Designing a minibinder against ribosomal protein bS16

The target is bacterial bS16, a protein of the small ribosomal subunit. The site combines strands and loops, offering aromatic rings, positively charged side chains and a scattering of other polar groups. The binder is an 85-residue miniprotein that meets it with helices 1 and 2.

Target sequence: MATVIRLTRVGRKKKPFYRIVVTDSRKRRDGGWIESIGYYNPLNPDFKNINKERLDYWIGVGAKMSDRVKEITK

Starting binder: SEEERRRRALREAAVDVFDILMDAYMLARKKGLYKKYKKSLYEIWLLINQMLEEVEVRGNFDMAEKILKKIRKDLKKLVKAIEND

In silico complex, binder last:
């Protein structure tokens, strides 16, 4: 099982923002997620809303973070 | 279905108010007022996040509409405050 933590786009191209989701890396992008754990706005780092406890749980059980998620959670 | 149409409409509305929030954020920054309005802007961001959780995770469209009404009211006041500052 290849569980990943990645971003899915919610906002429009000019004003993007993302949902942070835990998903199976083998599922298609439109196949849904296991858990929604936050939101991220790349235009304003103060607009970060991440459930740290759920993030730590999934990392602890072996989920991999995408490069973008690694960047925003440092 | 009616549920899918309602979900799509509420998601679009959430994105619409986010666009307005970002316009307000950029205006506050341009006027050198971001520190003054940072908390108010952030609180609306959290309401938008909450609205999206109601729509996309919990399926509680009635609650999402209530949150949307609050967002629209608060955002209208905030935009006017920044414009007039």
């Amino acid at each position: 099982m290849a569980t990943v933590i990645r971003l899915t786009r919610v906002g429009r191209k000019k004003k993007p923002f993302y949902r942070i989701v835990v998903t199976d890396s083998r599922k298609r992008r439109d196949g849904g997620w296991i858990e929604s754990i936050g939101y991220y706005n790349p235009l304003n780092p103060d607009f970060k809303n991440i459930n740290k406890e759920r993030l730590d749980y999934w990392i602890g059980v072996g989920a991999k973070m995408s490069d973008r998620v690694k960047e925003i959670t440092k | 279905s009616e549920e899918e149409r309602r979900r799509r409409a509420l998601r679009e509305a959430a994105v619409d108010v986010f666009d307005i929030l970002m316009d307000a954020y950029m205006l506050a920054r341009k006027k050198g007022l971001y520190k003054k309005y940072k908390k108010s802007l952030y609180e609306i961001w959290l309401l938008i996040n909450q609205m999206l959780e109601e729509v996309e995770v919990r399926g509680n469209f009635d609650m999402a509409e209530k949150i949307l009404k609050k967002i629209r009211k608060d955002l209208k006041k905030l935009v006017k405050a920044i414009e007039n500052d």

Every structure and binding outcome here comes from computer models, and none has been measured. Each variant makes one substitution in the incumbent, the best binder so far, and is compared with it.

1. Is M22W a substitution to regret, as far as binding goes? Prediction: probably, since binding gets far worse. The binder's M22, on helix 1, rests against target K15, L43 and F47. With tryptophan there, the model cannot place the binder with confidence, so the new contacts are unknown. A broad, rigid ring may be too much for a space that a flexible methionine can thread through.

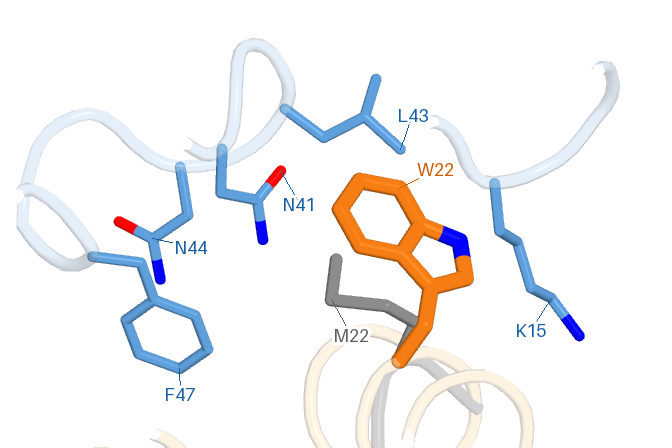
M22W, laid onto the earlier design's pose near target K15, N41, L43, N44 and F47, with the old side chain in gray, the new one in orange and target residues in blue. In every panel, a dashed line is a polar contact in that particular model; some don't hold up in repeat predictions, and the text doesn't count them.

2. How does L41V alter the way the binder recognises the target? Prediction: recognition worsens sharply. The binder's L41, on helix 2, lies against the ring of target F47, and the valine variant yields no dependable arrangement of the complex. Valine is shorter and less comfortable in a helix, so lost reach or a disturbed helix could be responsible.

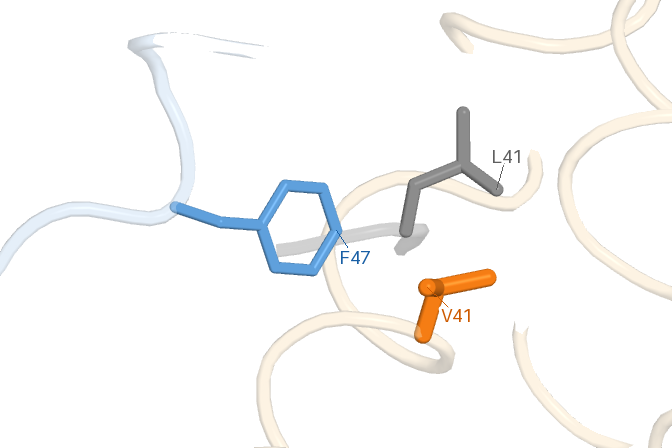
L41V beside target F47.

3. True or false: with V15L, the binder no longer binds as well as the incumbent. Prediction: false, it binds about as well. Valine and leucine at this helix 1 position both touch target V10 and R12. Elsewhere, binder R11 and E12 gain hydrogen bonds involving backbone atoms, to target V10 and R12 respectively, while binder F18, Y42 and E56 stop pressing against target N41, D46 and R19. The gains and losses may roughly cancel, and the starting design stays.

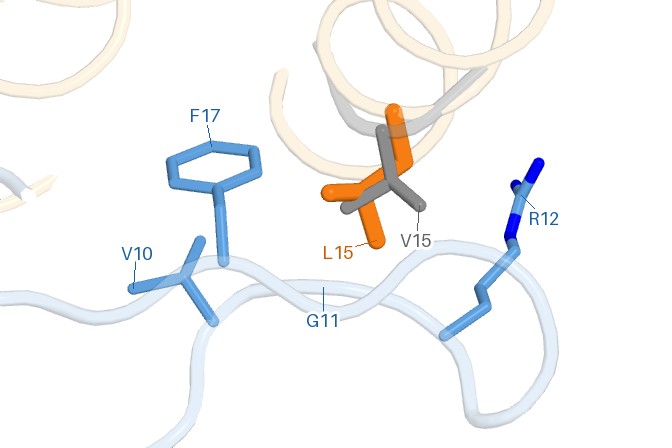
V15L with target V10, G11, R12 and F17.

4. Is the E56D variant the better binder here? Prediction: yes, it is better. On helix 2, the binder's E56 touches target R19 without forming a salt bridge. Aspartate keeps the contact and adds that bridge. The charge is the same, so the likely advantage is geometric: the shorter side chain seems to hold its carboxylate where the arginine can pair with it. E56D is carried forward in the new incumbent.

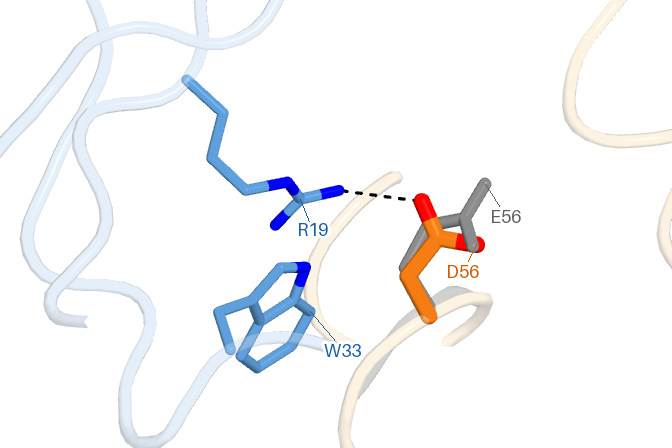
E56D with target R19 and W33.

5. Does the K38F variant retain less affinity than the incumbent? Prediction: no, it retains about the same. The binder's K38, on helix 2, lies along target D46 and forms a salt bridge with it. Phenylalanine gives up the charge pair but touches both D46 and target F47. Added nonpolar contact plausibly makes up for the bridge, and the incumbent keeps its lysine.

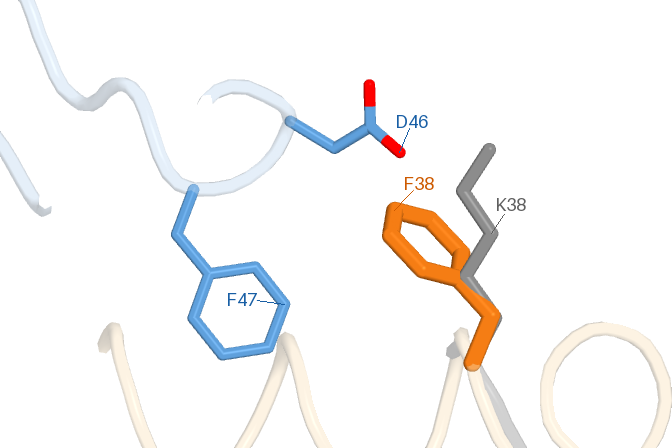
K38F near target D46 and F47.

6. Would Y34T be a regrettable choice for binding? Prediction: not really, as binding is essentially unchanged. The binder's Y34, on helix 2, hydrogen-bonds to target N44 and D46, whereas the much shorter threonine has no lasting contact with the target. These bonds apparently add little, perhaps because water can satisfy the same polar groups. The substitution is not kept.

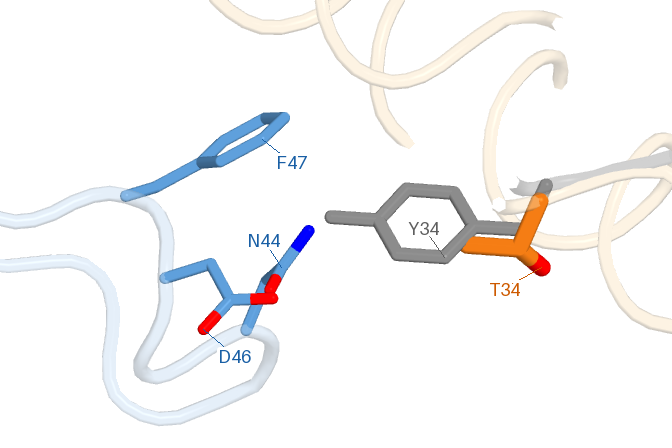
Y34T with target N44, D46 and F47.

7. What does N49L do to recognition of the target? Prediction: recognition improves. The binder's N49, on helix 2, touches target Y39 and hydrogen-bonds to the target's own N49. Leucine nestles against both, and binder Y42 and W45 now make hydrogen bonds to target N49. In exchange, binder L41 leaves target F47, binder W45 leaves target Y40, and binder Y42 loses its bond to the backbone of target K48. The likely benefit is a more hydrophobic neighbour for the Y39 ring, with the target asparagine still supplied with partners. The incumbent becomes E56D/N49L.

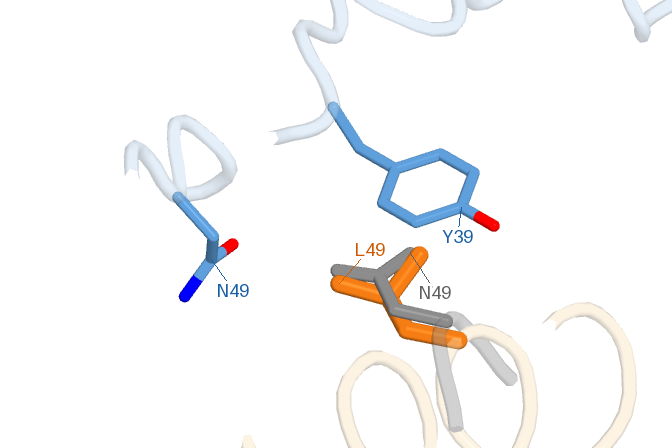
Binder substitution N49L beside target Y39 and N49.

8. True or false: W45Y leaves the binder binding less well than the incumbent. Prediction: true, and by a wide margin. The binder's W45, on helix 2, touches target F17, Y39 and F47 and hydrogen-bonds to target N49. Tyrosine keeps F17, F47 and the N49 bond, and adds a hydrogen bond to the F47 backbone, while binder L49 now reaches target F17. However, position 45 loses Y39. Tryptophan's larger ring system seems to fill this aromatic cluster in a way that extra hydrogen bonding cannot replace.

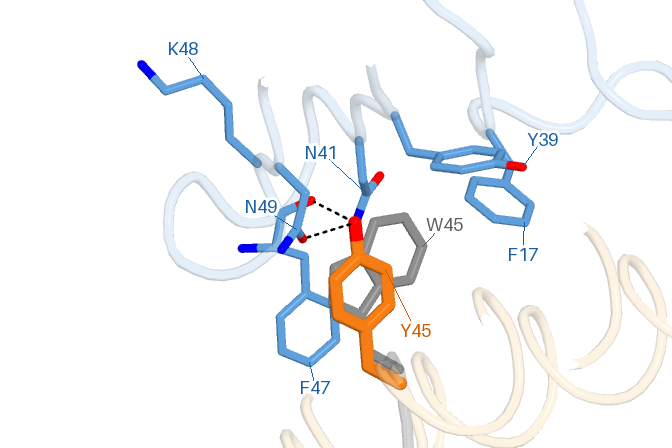
W45Y among target F17, Y39, N41, F47, K48 and N49.

9. Does V17S make the better binder? Prediction: no, the two are comparable. Neither valine nor serine at this helix 1 position keeps in contact with the target. That probably explains why a smaller, polar side chain makes little difference to modelled binding, and valine stays.

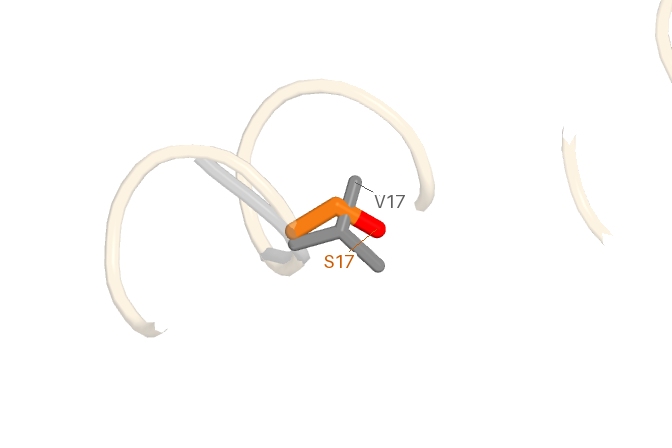
V17S, with no target residue near enough to draw.

10. Does I44V give up affinity relative to the incumbent? Prediction: no, affinity holds roughly level. The binder's I44 sits next to W45 on helix 2, but neither it nor valine engages the target consistently. Trimming one methyl group away from the interface appears harmless, and the incumbent is unchanged.

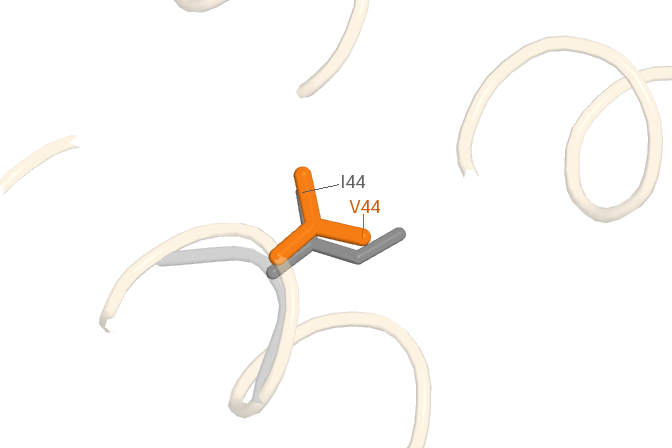
I44V, with no target residue within drawing range.

11. Is M22E likely to be regretted on binding grounds? Prediction: not really, because binding stays about the same. In the incumbent, binder M22 touches target K15, N41 and L43. Glutamate still lies against K15 and L43 and forms a hydrogen bond to N41. Taken with M22W, this suggests that a slender, flexible shape matters more here than hydrophobicity. Methionine is retained.

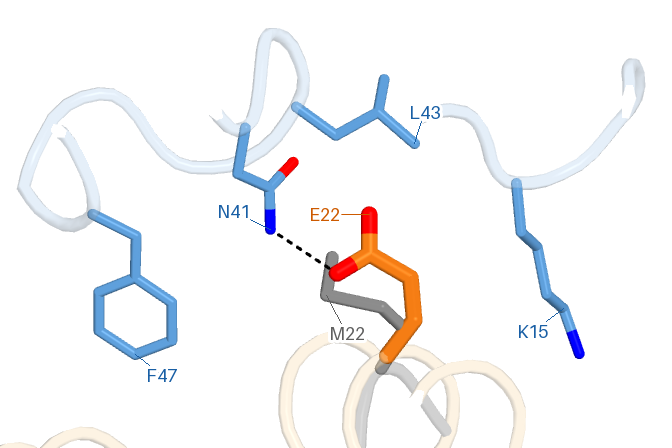
M22E with target K15, N41, L43 and F47.

12. How does recognition change with E53L? Prediction: it becomes much worse. The binder's E53, on helix 2, forms a salt bridge with target R19, hydrogen-bonds to target S36 and Y39, and lies against Y39. Leucine sustains none of this. Binder D56 also stops resting against R19, and binder D19 loses its backbone hydrogen bond with target K15. The carboxylate probably anchors a polar network that a hydrocarbon side chain cannot join.

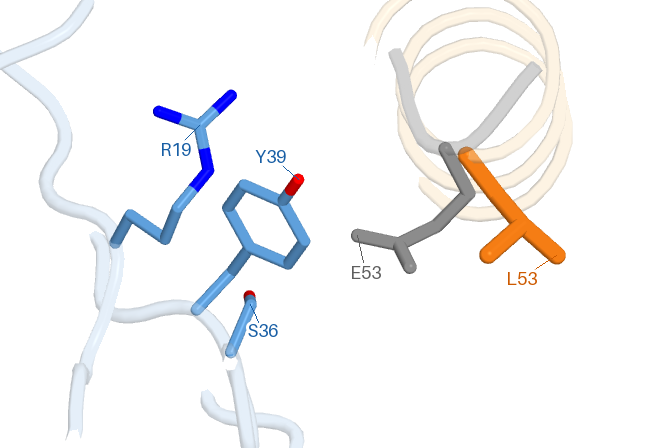
E53L near target R19, S36 and Y39.

13. True or false: M26F binds the target less well than the incumbent. Prediction: false, it binds about equally well. The binder's M26, on helix 1, has no persistent target contact, and phenylalanine only grazes target L43. So marginal a touch probably buries too little surface to matter, and the substitution is dropped.

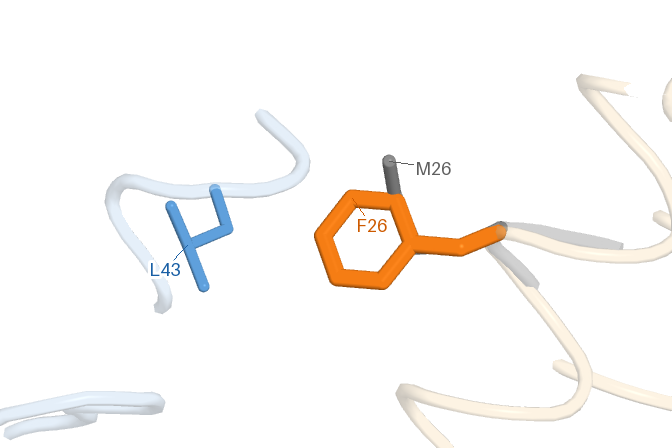
M26F beside target L43.

14. Is W45M a better binder than the incumbent? Prediction: no, it is far worse. Methionine replaces the binder tryptophan that spans target F17, Y39 and F47 and hydrogen-bonds to target N49, and no reliable bound structure emerges. Together with W45Y, this suggests that neither a flexible hydrophobic chain nor a smaller ring can stand in for the broad, flat indole.

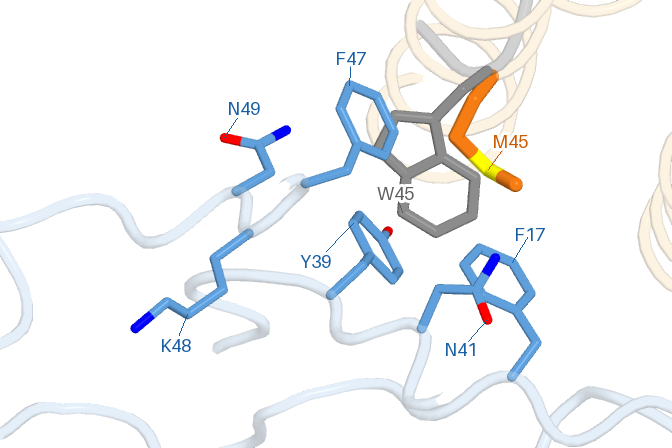
W45M with target F17, Y39, N41, F47, K48 and N49.

15. Does the Q50M variant hold less affinity than the incumbent? Prediction: no, it holds about as much. Glutamine and methionine at this helix 2 position both lack regular contact with the target. Added hydrophobicity presumably has nothing on the target to settle against, so glutamine stays.

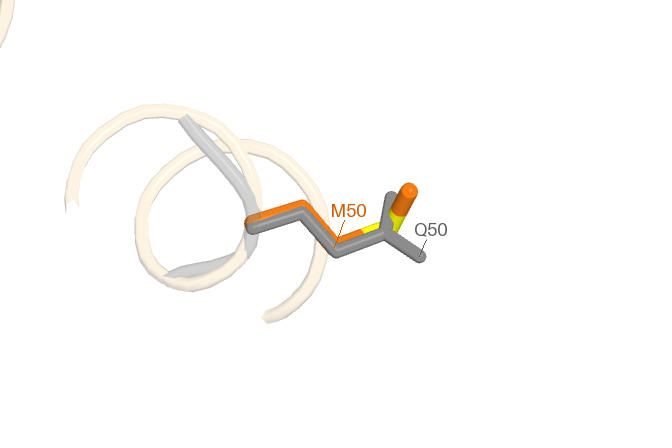
Q50M, with no target residue close enough to show.

16. Would choosing F18R be cause for regret? Prediction: probably, as binding gets worse. The binder's F18, on helix 1, sits against target K15, F17 and N41. Arginine touches target F17 and L43 and hydrogen-bonds to target N41 and the P16 backbone. Binder V15 gains contact with target K15, binder D19 forms a salt bridge to that lysine, and binder M22 reaches target F47. But target R12 loses its contact with binder V15 and its salt bridges to binder D16 and D19. Losing both the phenyl ring and the hold on R12 may outweigh the gains, and a new positive charge may sit poorly near this basic loop.

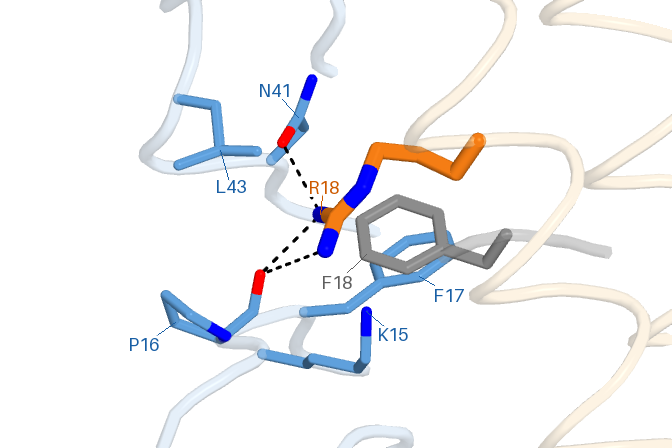
F18R with target K15, P16, F17, N41 and L43.

17. How does Y42E affect the binder's recognition of the target? Prediction: recognition worsens greatly. The binder's Y42, on helix 2, lies against target F47 and hydrogen-bonds to target N49. Glutamate still touches F47 but loses the hydrogen bond. It also offers a charge where the phenylalanine had an aromatic partner, and may be repelled by nearby target D46, though this variant cannot separate these effects.

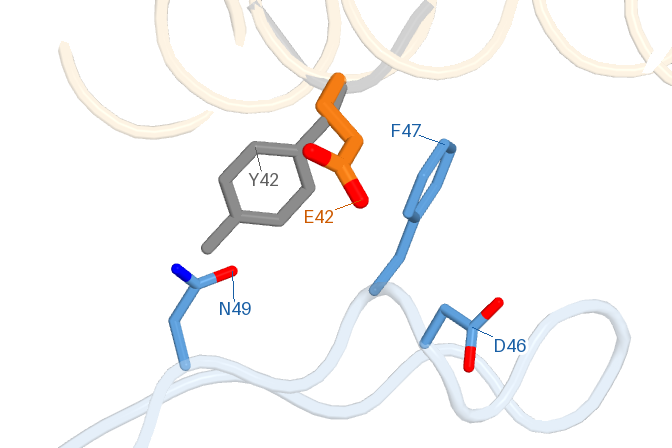
Y42E near target D46, F47 and N49.

The best design overall is E56D/N49L, which has a confidently modelled interface and is predicted to bind far better than the starting design.

Final binder: SEEERRRRALREAAVDVFDILMDAYMLARKKGLYKKYKKSLYEIWLLILQMLEEVDVRGNFDMAEKILKKIRKDLKKLVKAIEND

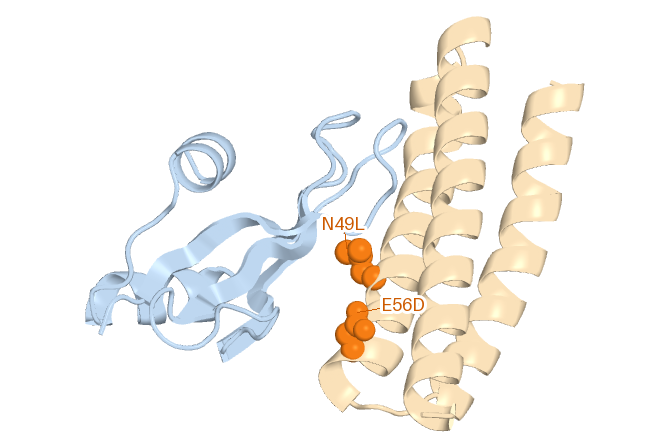
The whole final complex, with the target in pale blue, the binder in pale orange and the side chains that differ from the start as orange spheres.

The predictions favor a binder that covers the target's F17, Y39 and F47 with large nonpolar side chains. That means tryptophan at binder position 45, tyrosine at 42 and phenylalanine at 18, with leucine preferred to asparagine at 49. The rings of W45 and Y42 also come with hydrogen bonds to target N49. Next to this patch, the models favor acids facing target R19: glutamate at 53, which also bonds to target S36 and Y39, and the shorter aspartate at 56. Binder D16 and D19 pair with target R12 and seem worth keeping, although neither is substituted directly.

The changes the predictions disfavor are a smaller side chain at binder position 45, a charge in place of the ring at 18 or 42, leucine in place of the acid at 53, and tryptophan at 22, where a slim side chain suits. Valine at 41 also fares badly in the starting design. Binder positions 15, 34 and 38 contact the target but tolerate the substitutions tried, while those at 17, 26, 44 and 50 make little or no contact and leave predicted binding about where it is.